Designing a minibinder for an NTF2 domain

The surface covered by this binder consisted mostly of beta strands, bordered by loops and a few helical residues, on a eukaryotic NTF2 domain-containing protein. The 85-residue binder paired its fifth strand with the target's strands, while its second helix and part of its own sheet rested on a face of mixed polar and hydrophobic character.

Target sequence: MADYEAIGKAFVDHYYLLFDTERPSLRTLYEPTSLLSFEGQQFQGVDEISTKINGLPFDQCRHLISTIDSQPSAITGGILVFVSGSLQLAGEEHPLRFSQVQLK

Starting binder sequence: GDEELIEILRERGYDAEFLAKREMKDPNGEDTLFYLFFARDLDTGELRYIVLRVIGDEIDMIIATEENAKQAFDPDFDLGFILFN

Predicted complex (target, then binder):
């Protein structure tokens, strides 16, 4: 029996741990068909997404996950995940809020 | 529209009220619609935030926490979207 909540949480935890501790390794999670929509811009494939993510204007950060909602996707057959939390940037006193839809 | 989705939710056991709609391009460049509903589970009486993701005639449903529902449908908030495969 598939436990989509557990699978979604494990993936989200893994994704943000890599983001926070070894961001260049995130490219191992992307594929040539991967897509990112960020701040109204679209990025396609491993190199474009990696360049955008590794080029963000901060180095040290920590994602603190508040909530994760997961559901199997009838449309794609994968897992649709909503995640929200806070992003702590080194040198900044106040964390930022973040939300992201992930489809794997 | 939302009236058709409300009927679908009723068939699935929810008495729902439409709250918000957000349109965005999915990572494949297709238009996708996220609909937010506030609903009563007719079996348990529990109140739920329900998000429907609609592409053409296909629908994904997520029972959302209040935090995700409110933040994802805040029009001033930039919601990111990643397709991994």
């Amino acid at each position: 029996m598939a436990d989509y909540e557990a699978i979604g949480k494990a993936f989200v935890d893994h994704y943000y741990l890599l983001f926070d501790t070894e961001r260049p390794s995130l490219r191992t999670l992307y594929e040539p068909t991967s897509l990112l929509s960020f701040e109204g811009q679209q990025f396609q494939g491993v190199d474009e997404i990696s360049t955008k993510i590794n080029g963000l204007p901060f180095d040290q950060c920590r994602h603190l996950i508040s909530t994760i909602d997961s559901q199997p996707s009838a449309i794609t057959g994968g897992i649709l995940v909503f995640v929200s939390g806070s992003l702590q940037l080194a040198g900044e006193e106040h964390p930022l809020r973040f939300s992201q839809v992930q489809l794997k | 529209g939302d009236e058709e989705l409300i009927e679908i939710l009723r068939e699935r056991g929810y008495d729902a009220e439409f709250l918000a709609k957000r349109e965005m391009k999915d990572p494949n460049g297709e238009d996708t619609l996220f609909y937010l509903f506030f609903a009563r589970d007719l079996d348990t009486g529990e109140l739920r935030y329900i998000v429907l993701r609609v592409i053409g005639d296909e629908i994904d449903m997520i029972i959302a926490t209040e935090e995700n529902a409110k933040q994802a449908f805040d029009p001033d908030f930039d919601l990111g979207f990643i397709l991994f495969n």

Each round compared a variant with the current lead, which at first was the starting design. All structures and binding effects were computed, and none was checked by experiment.

Round 1. The change E67→T, in the binder's second helix, left predicted binding about the same. Glutamate had formed a salt bridge with target R97 and touched target T67 and S84, whereas threonine kept only the contact with target T67. The salt bridge apparently added little, and the starting design remained the lead.

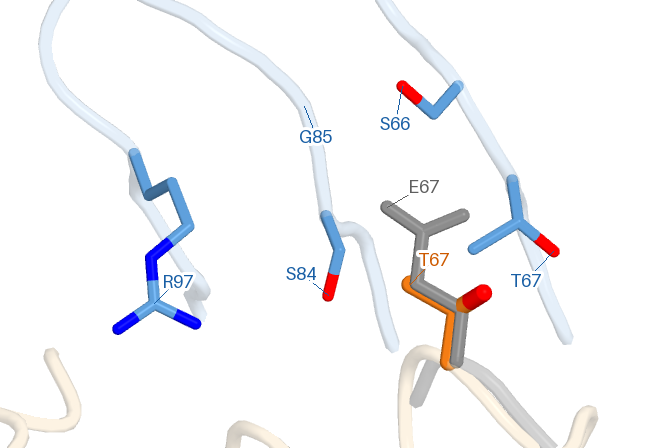
Binder E67→T near target T67, S84 and R97, with the old side chain gray, the new one orange and target residues blue. Each close-up shows one of several predicted models, with close polar atoms joined by dashes; a bond that most other predictions lack is treated as absent in the text.

Round 2. With the loop changes T65→G and D78→A, plus L79→K in the fifth strand, predicted binding was weaker. Binder T65 had hydrogen-bonded to target T67 and D69, binder D78 to the backbone of target E39, and the leucine had lain along target S99, Q100 and V101. The variant could not be placed reliably and was dropped. Lost hydrogen bonds or a charge at a packed position could each have contributed.

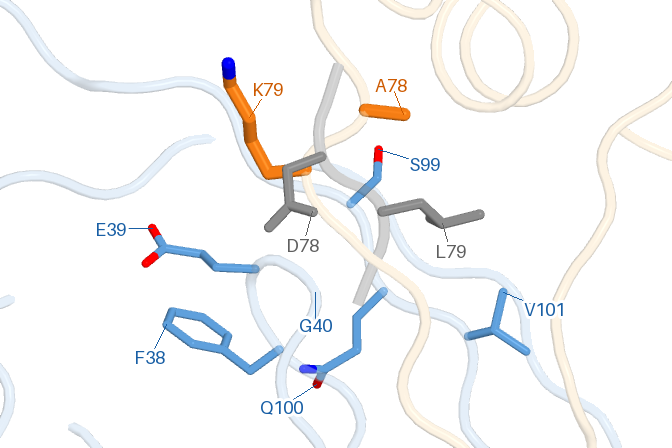
Binder L79→K and D78→A, overlaid on the earlier design's pose, near target E39, S99, Q100 and V101.

Round 3. I55→L, in the third strand, made no appreciable difference to the modelled interface and was not kept. Both side chains rested against target I75, suggesting that either hydrophobic shape served there. Elsewhere, binder L83 stopped packing against target L35.

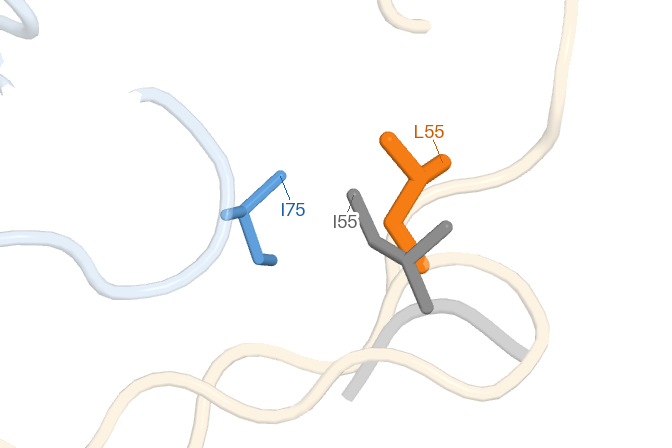
Binder I55→L beside target I75.

Round 4. Predicted affinity held steady after G80→H in the fifth strand. Histidine preserved the backbone pairing with target V101, extended it to target S99 and reached target F38 and Q100. There was evidently room for a ring, but the added contacts brought no net benefit, so glycine stayed.

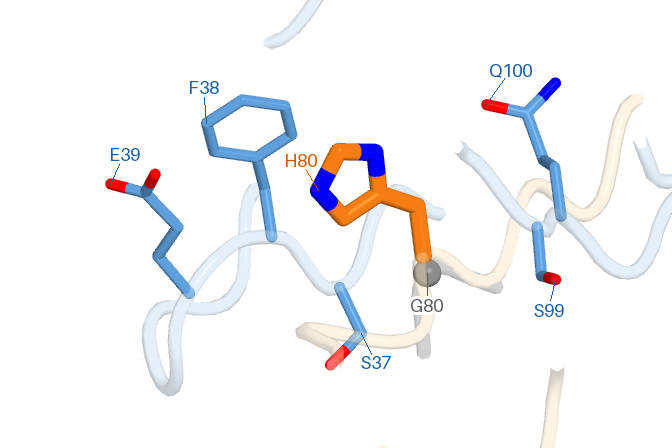
Binder G80→H near target F38, S99 and Q100.

Round 5. With A64→I, in the loop before the second helix, the modelled interface improved greatly. Alanine had only grazed target D69, while isoleucine packed against both that residue and target F82. The larger hydrophobic side chain probably filled a gap beside the aromatic ring, shielding it from water. This variant became the current lead.

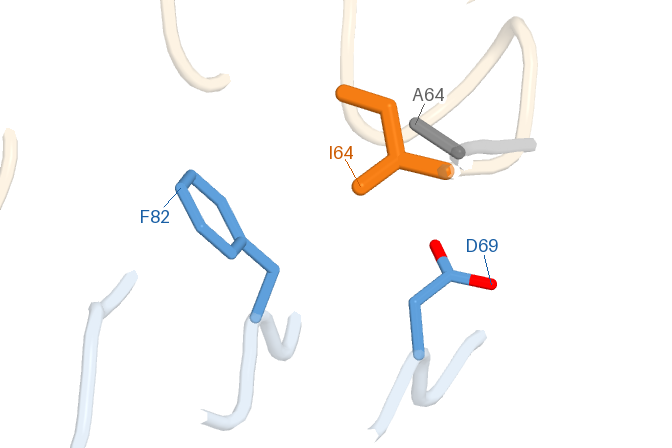
Binder A64→I beside target D69 and F82.

Round 6. E58→I and M61→L in the fourth strand, together with E67→T, made predicted binding much weaker and were discarded. Binder position 58 still met target I75, and position 61 still skimmed target Q71. Position 67 lost a hydrogen bond to target S66, binder D60 lost one to the backbone of target I75, and binder I62 parted from target D69 and S70. The fourth strand may have become less well seated, though no single change could be blamed.

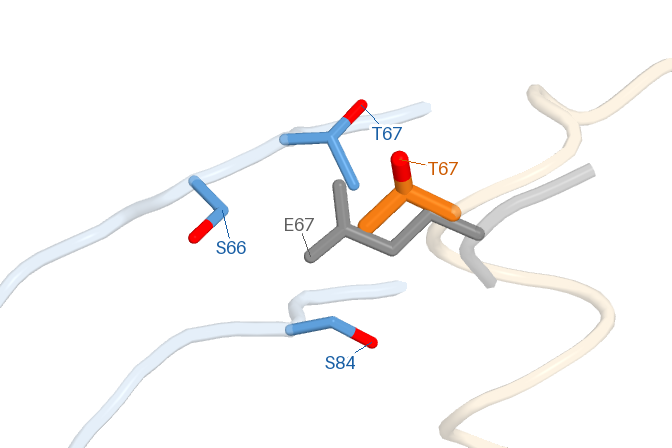
Binder E67→T near target S66, T67 and S84.

Round 7. A variant carrying E58→L, Q71→L in the second helix and F84→V near the C-terminus was less likely to bind, by the model. The phenylalanine had nestled among target F11, Y15, L29, Y30, Q102 and K104, of which valine reached only F11 and Y30. Binder position 71 also loosened from target S84, while position 58 stayed against target I75. Underfilling the aromatic pocket was a plausible cause, but it was not tested alone. The lead was unchanged.

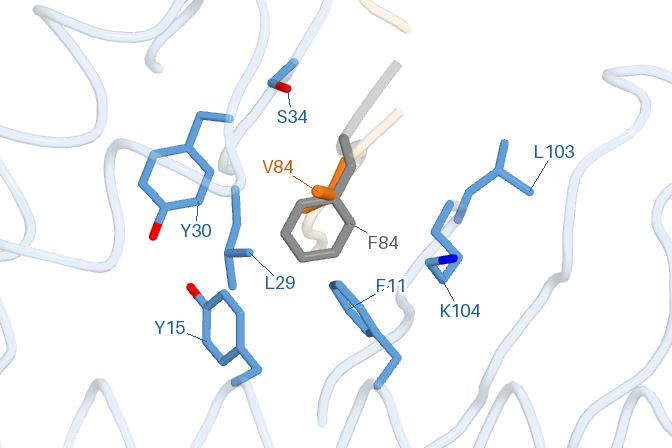
Binder F84→V among target F11, Y15, L29 and Y30.

Round 8. E58→A was expected neither to help nor to hurt, and was not adopted. Even alanine touched target I75, as glutamate had, so neither the charge nor the length of this binder side chain seemed important.

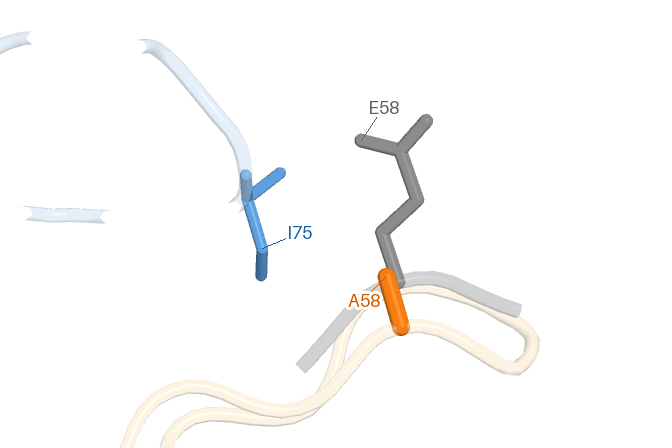
Binder E58→A next to target I75.

Round 9. Predicted affinity decreased sharply with D60→G in the fourth strand, N68→G in the second helix and I82→M in the fifth strand. The aspartate had hydrogen-bonded to target S73, A74 and I75, and the asparagine to target D69, F82 and S84. The isoleucine had sat against target Y15, L36 and Q100. No dependable arrangement emerged for the variant, and the lead stood. Glycine cannot replace side-chain hydrogen bonds and can destabilize strands and helices, although methionine may also have fitted poorly.

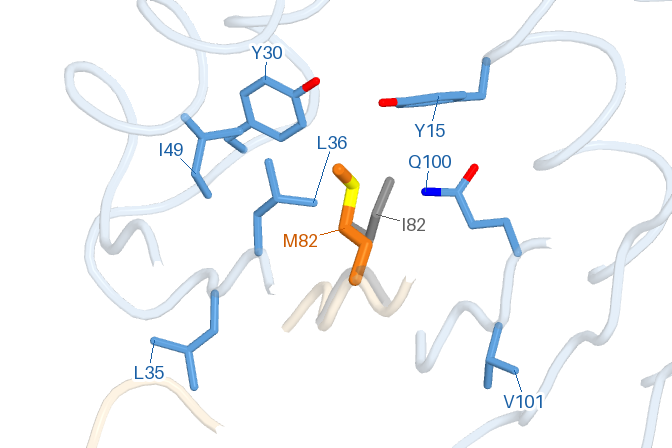
Binder I82→M near target Y15, L36 and Q100.

Round 10. The modelled interface deteriorated severely with D74→W, in the loop after the second helix. Aspartate had made a salt bridge with target R97, and with tryptophan the binder's placement became uncertain. Either the missing charge or the added bulk could have been responsible, and the lead kept its aspartate.

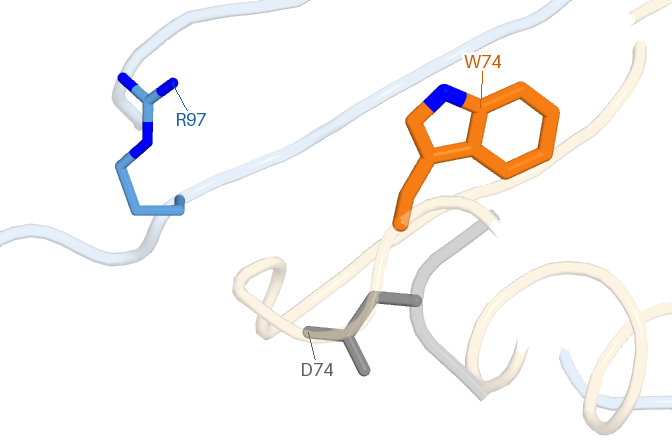
Binder D74→W beside target R97.

Round 11. T65→H was expected to help, and it entered the lead. Histidine gave up threonine's hydrogen bond to target T67 but packed against that residue and kept the bonding to target D69. Nearby, binder E67 gained a hydrogen bond to target T67 and contact with target S84. A polar ring can both cover surface and form hydrogen bonds, which may have suited this patch.

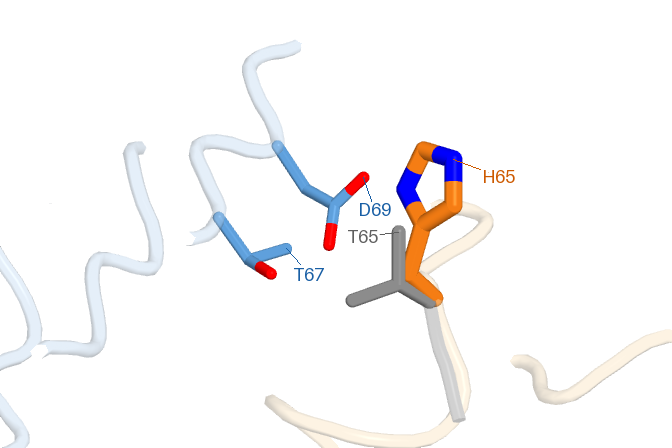
Binder T65→H near target T67 and D69.

Round 12. Predicted binding was stronger with F77→V, in the loop before the fifth strand, and the change was carried forward. Valine kept the contacts with target R97 and F98 but released target S99. Meanwhile, the backbone of binder A72 gained a hydrogen bond to target S99, and binder Q71 bonded to the backbones of target G85 and F98. The smaller residue perhaps let the helix settle, outweighing some packing lost elsewhere.

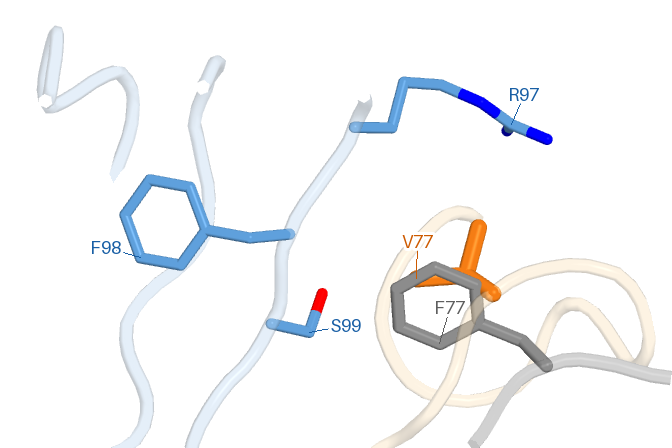
Binder F77→V beside target R97, F98 and S99.

Round 13. The loop change K25→S left the binder about as likely to bind, by the model, so lysine was retained. Lysine had leaned on target Q42, which the shorter serine scarcely reached. That side-chain contact appeared dispensable.

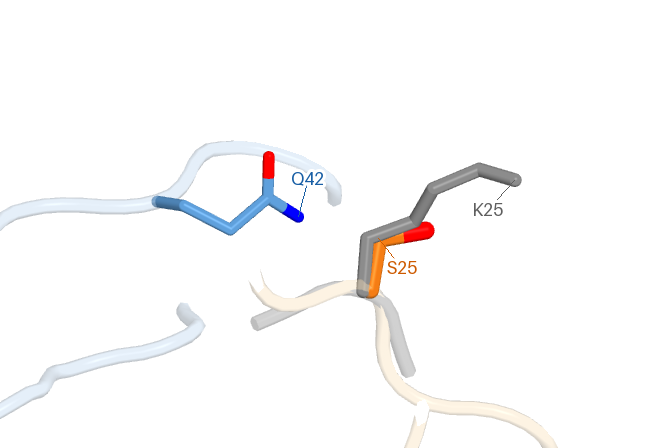
Binder K25→S next to target Q42.

Round 14. I64→N was expected to hurt and was set aside. Asparagine still touched target D69 but lost target F82, and binder I62 withdrew from target D69 and S70. Since both small alanine and polar asparagine fared worse than isoleucine, this site seemed to reward hydrophobic bulk against the target's ring.

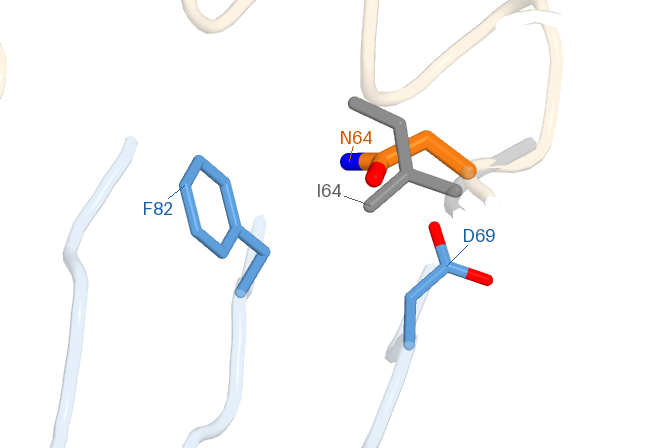
Binder I64→N beside target D69 and F82.

Round 15. Predicted affinity increased with R53→L in the third strand, the reversal H65→T and D78→P, giving a new lead. Leucine kept arginine's contact with target L80 and added target I75, a good chemical match. Threonine recovered its hydrogen bond to target T67. Proline removed a negative charge beside target E39, trading the contacts there for a backbone hydrogen bond with target S99. The credit could not be divided, so this did not show that threonine beat histidine.

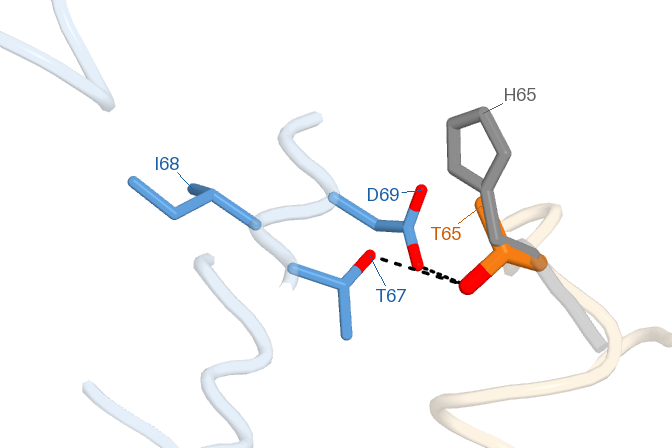
Binder H65→T near target T67, I68 and D69.

Round 16. Together, M61→H, D74→Q and G80→Y left predicted binding essentially level, and the current lead remained. The backbone of binder H61 bonded to target Q71, and tyrosine reached target F38, F98 and Q100. However, glutamine lost the salt bridge to target R97, and binder I82 lost contact with target Y15 and L36. Gains and losses may have cancelled. Because this variant managed without the bridge, tryptophan's bulk may have mattered in round 10.

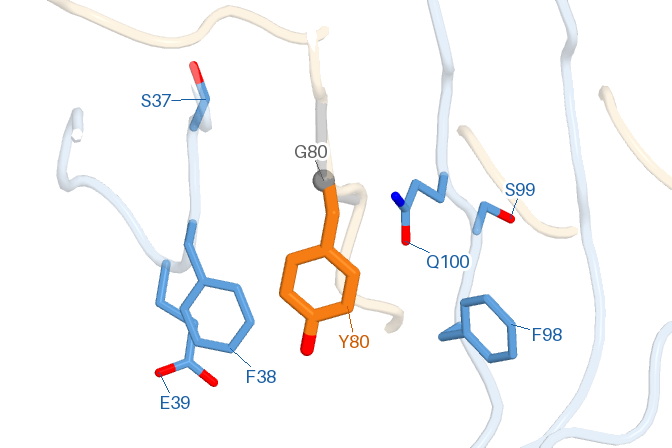
Binder G80→Y near target F38, F98 and Q100.

The best design overall came from round 15, with far stronger predicted binding than the start. It differed by R53→L, A64→I, F77→V and D78→P.

Final binder sequence: GDEELIEILRERGYDAEFLAKREMKDPNGEDTLFYLFFARDLDTGELRYIVLLVIGDEIDMIIITEENAKQAFDPDVPLGFILFN

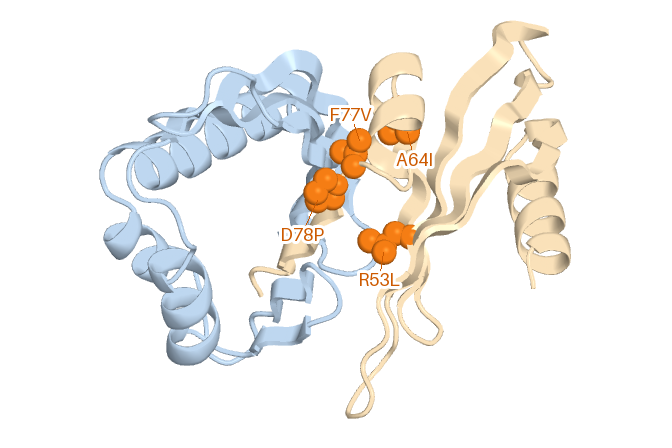
The final complex, with the target pale blue, the binder pale orange and side chains that differ from the start as orange spheres.

The predictions most clearly favored a substantial hydrophobic side chain at binder position 64, against target F82. They also preferred valine to phenylalanine at binder position 77 and, as a combination with threonine at 65, leucine at 53 and proline at 78. Threonine or histidine at binder position 65 could supply hydrogen bonds to target D69. Every lead kept the fifth strand's backbone pairing, hydrophobic binder I82 and F84 around target Y15, the polar networks of binder D60 and N68, and binder D74 opposite target R97, although of these only position 74 was changed alone.

The models argued against alanine or asparagine at binder position 64 and tryptophan at 74. With less certainty, because the changes came in groups, they discouraged glycine at binder positions 60, 65 and 68, lysine at 79 and a smaller side chain at 84. Binder positions 25, 55, 58, 67 and 80 tolerated the single changes tried, and extra contacts at 80 did not by themselves strengthen predicted binding.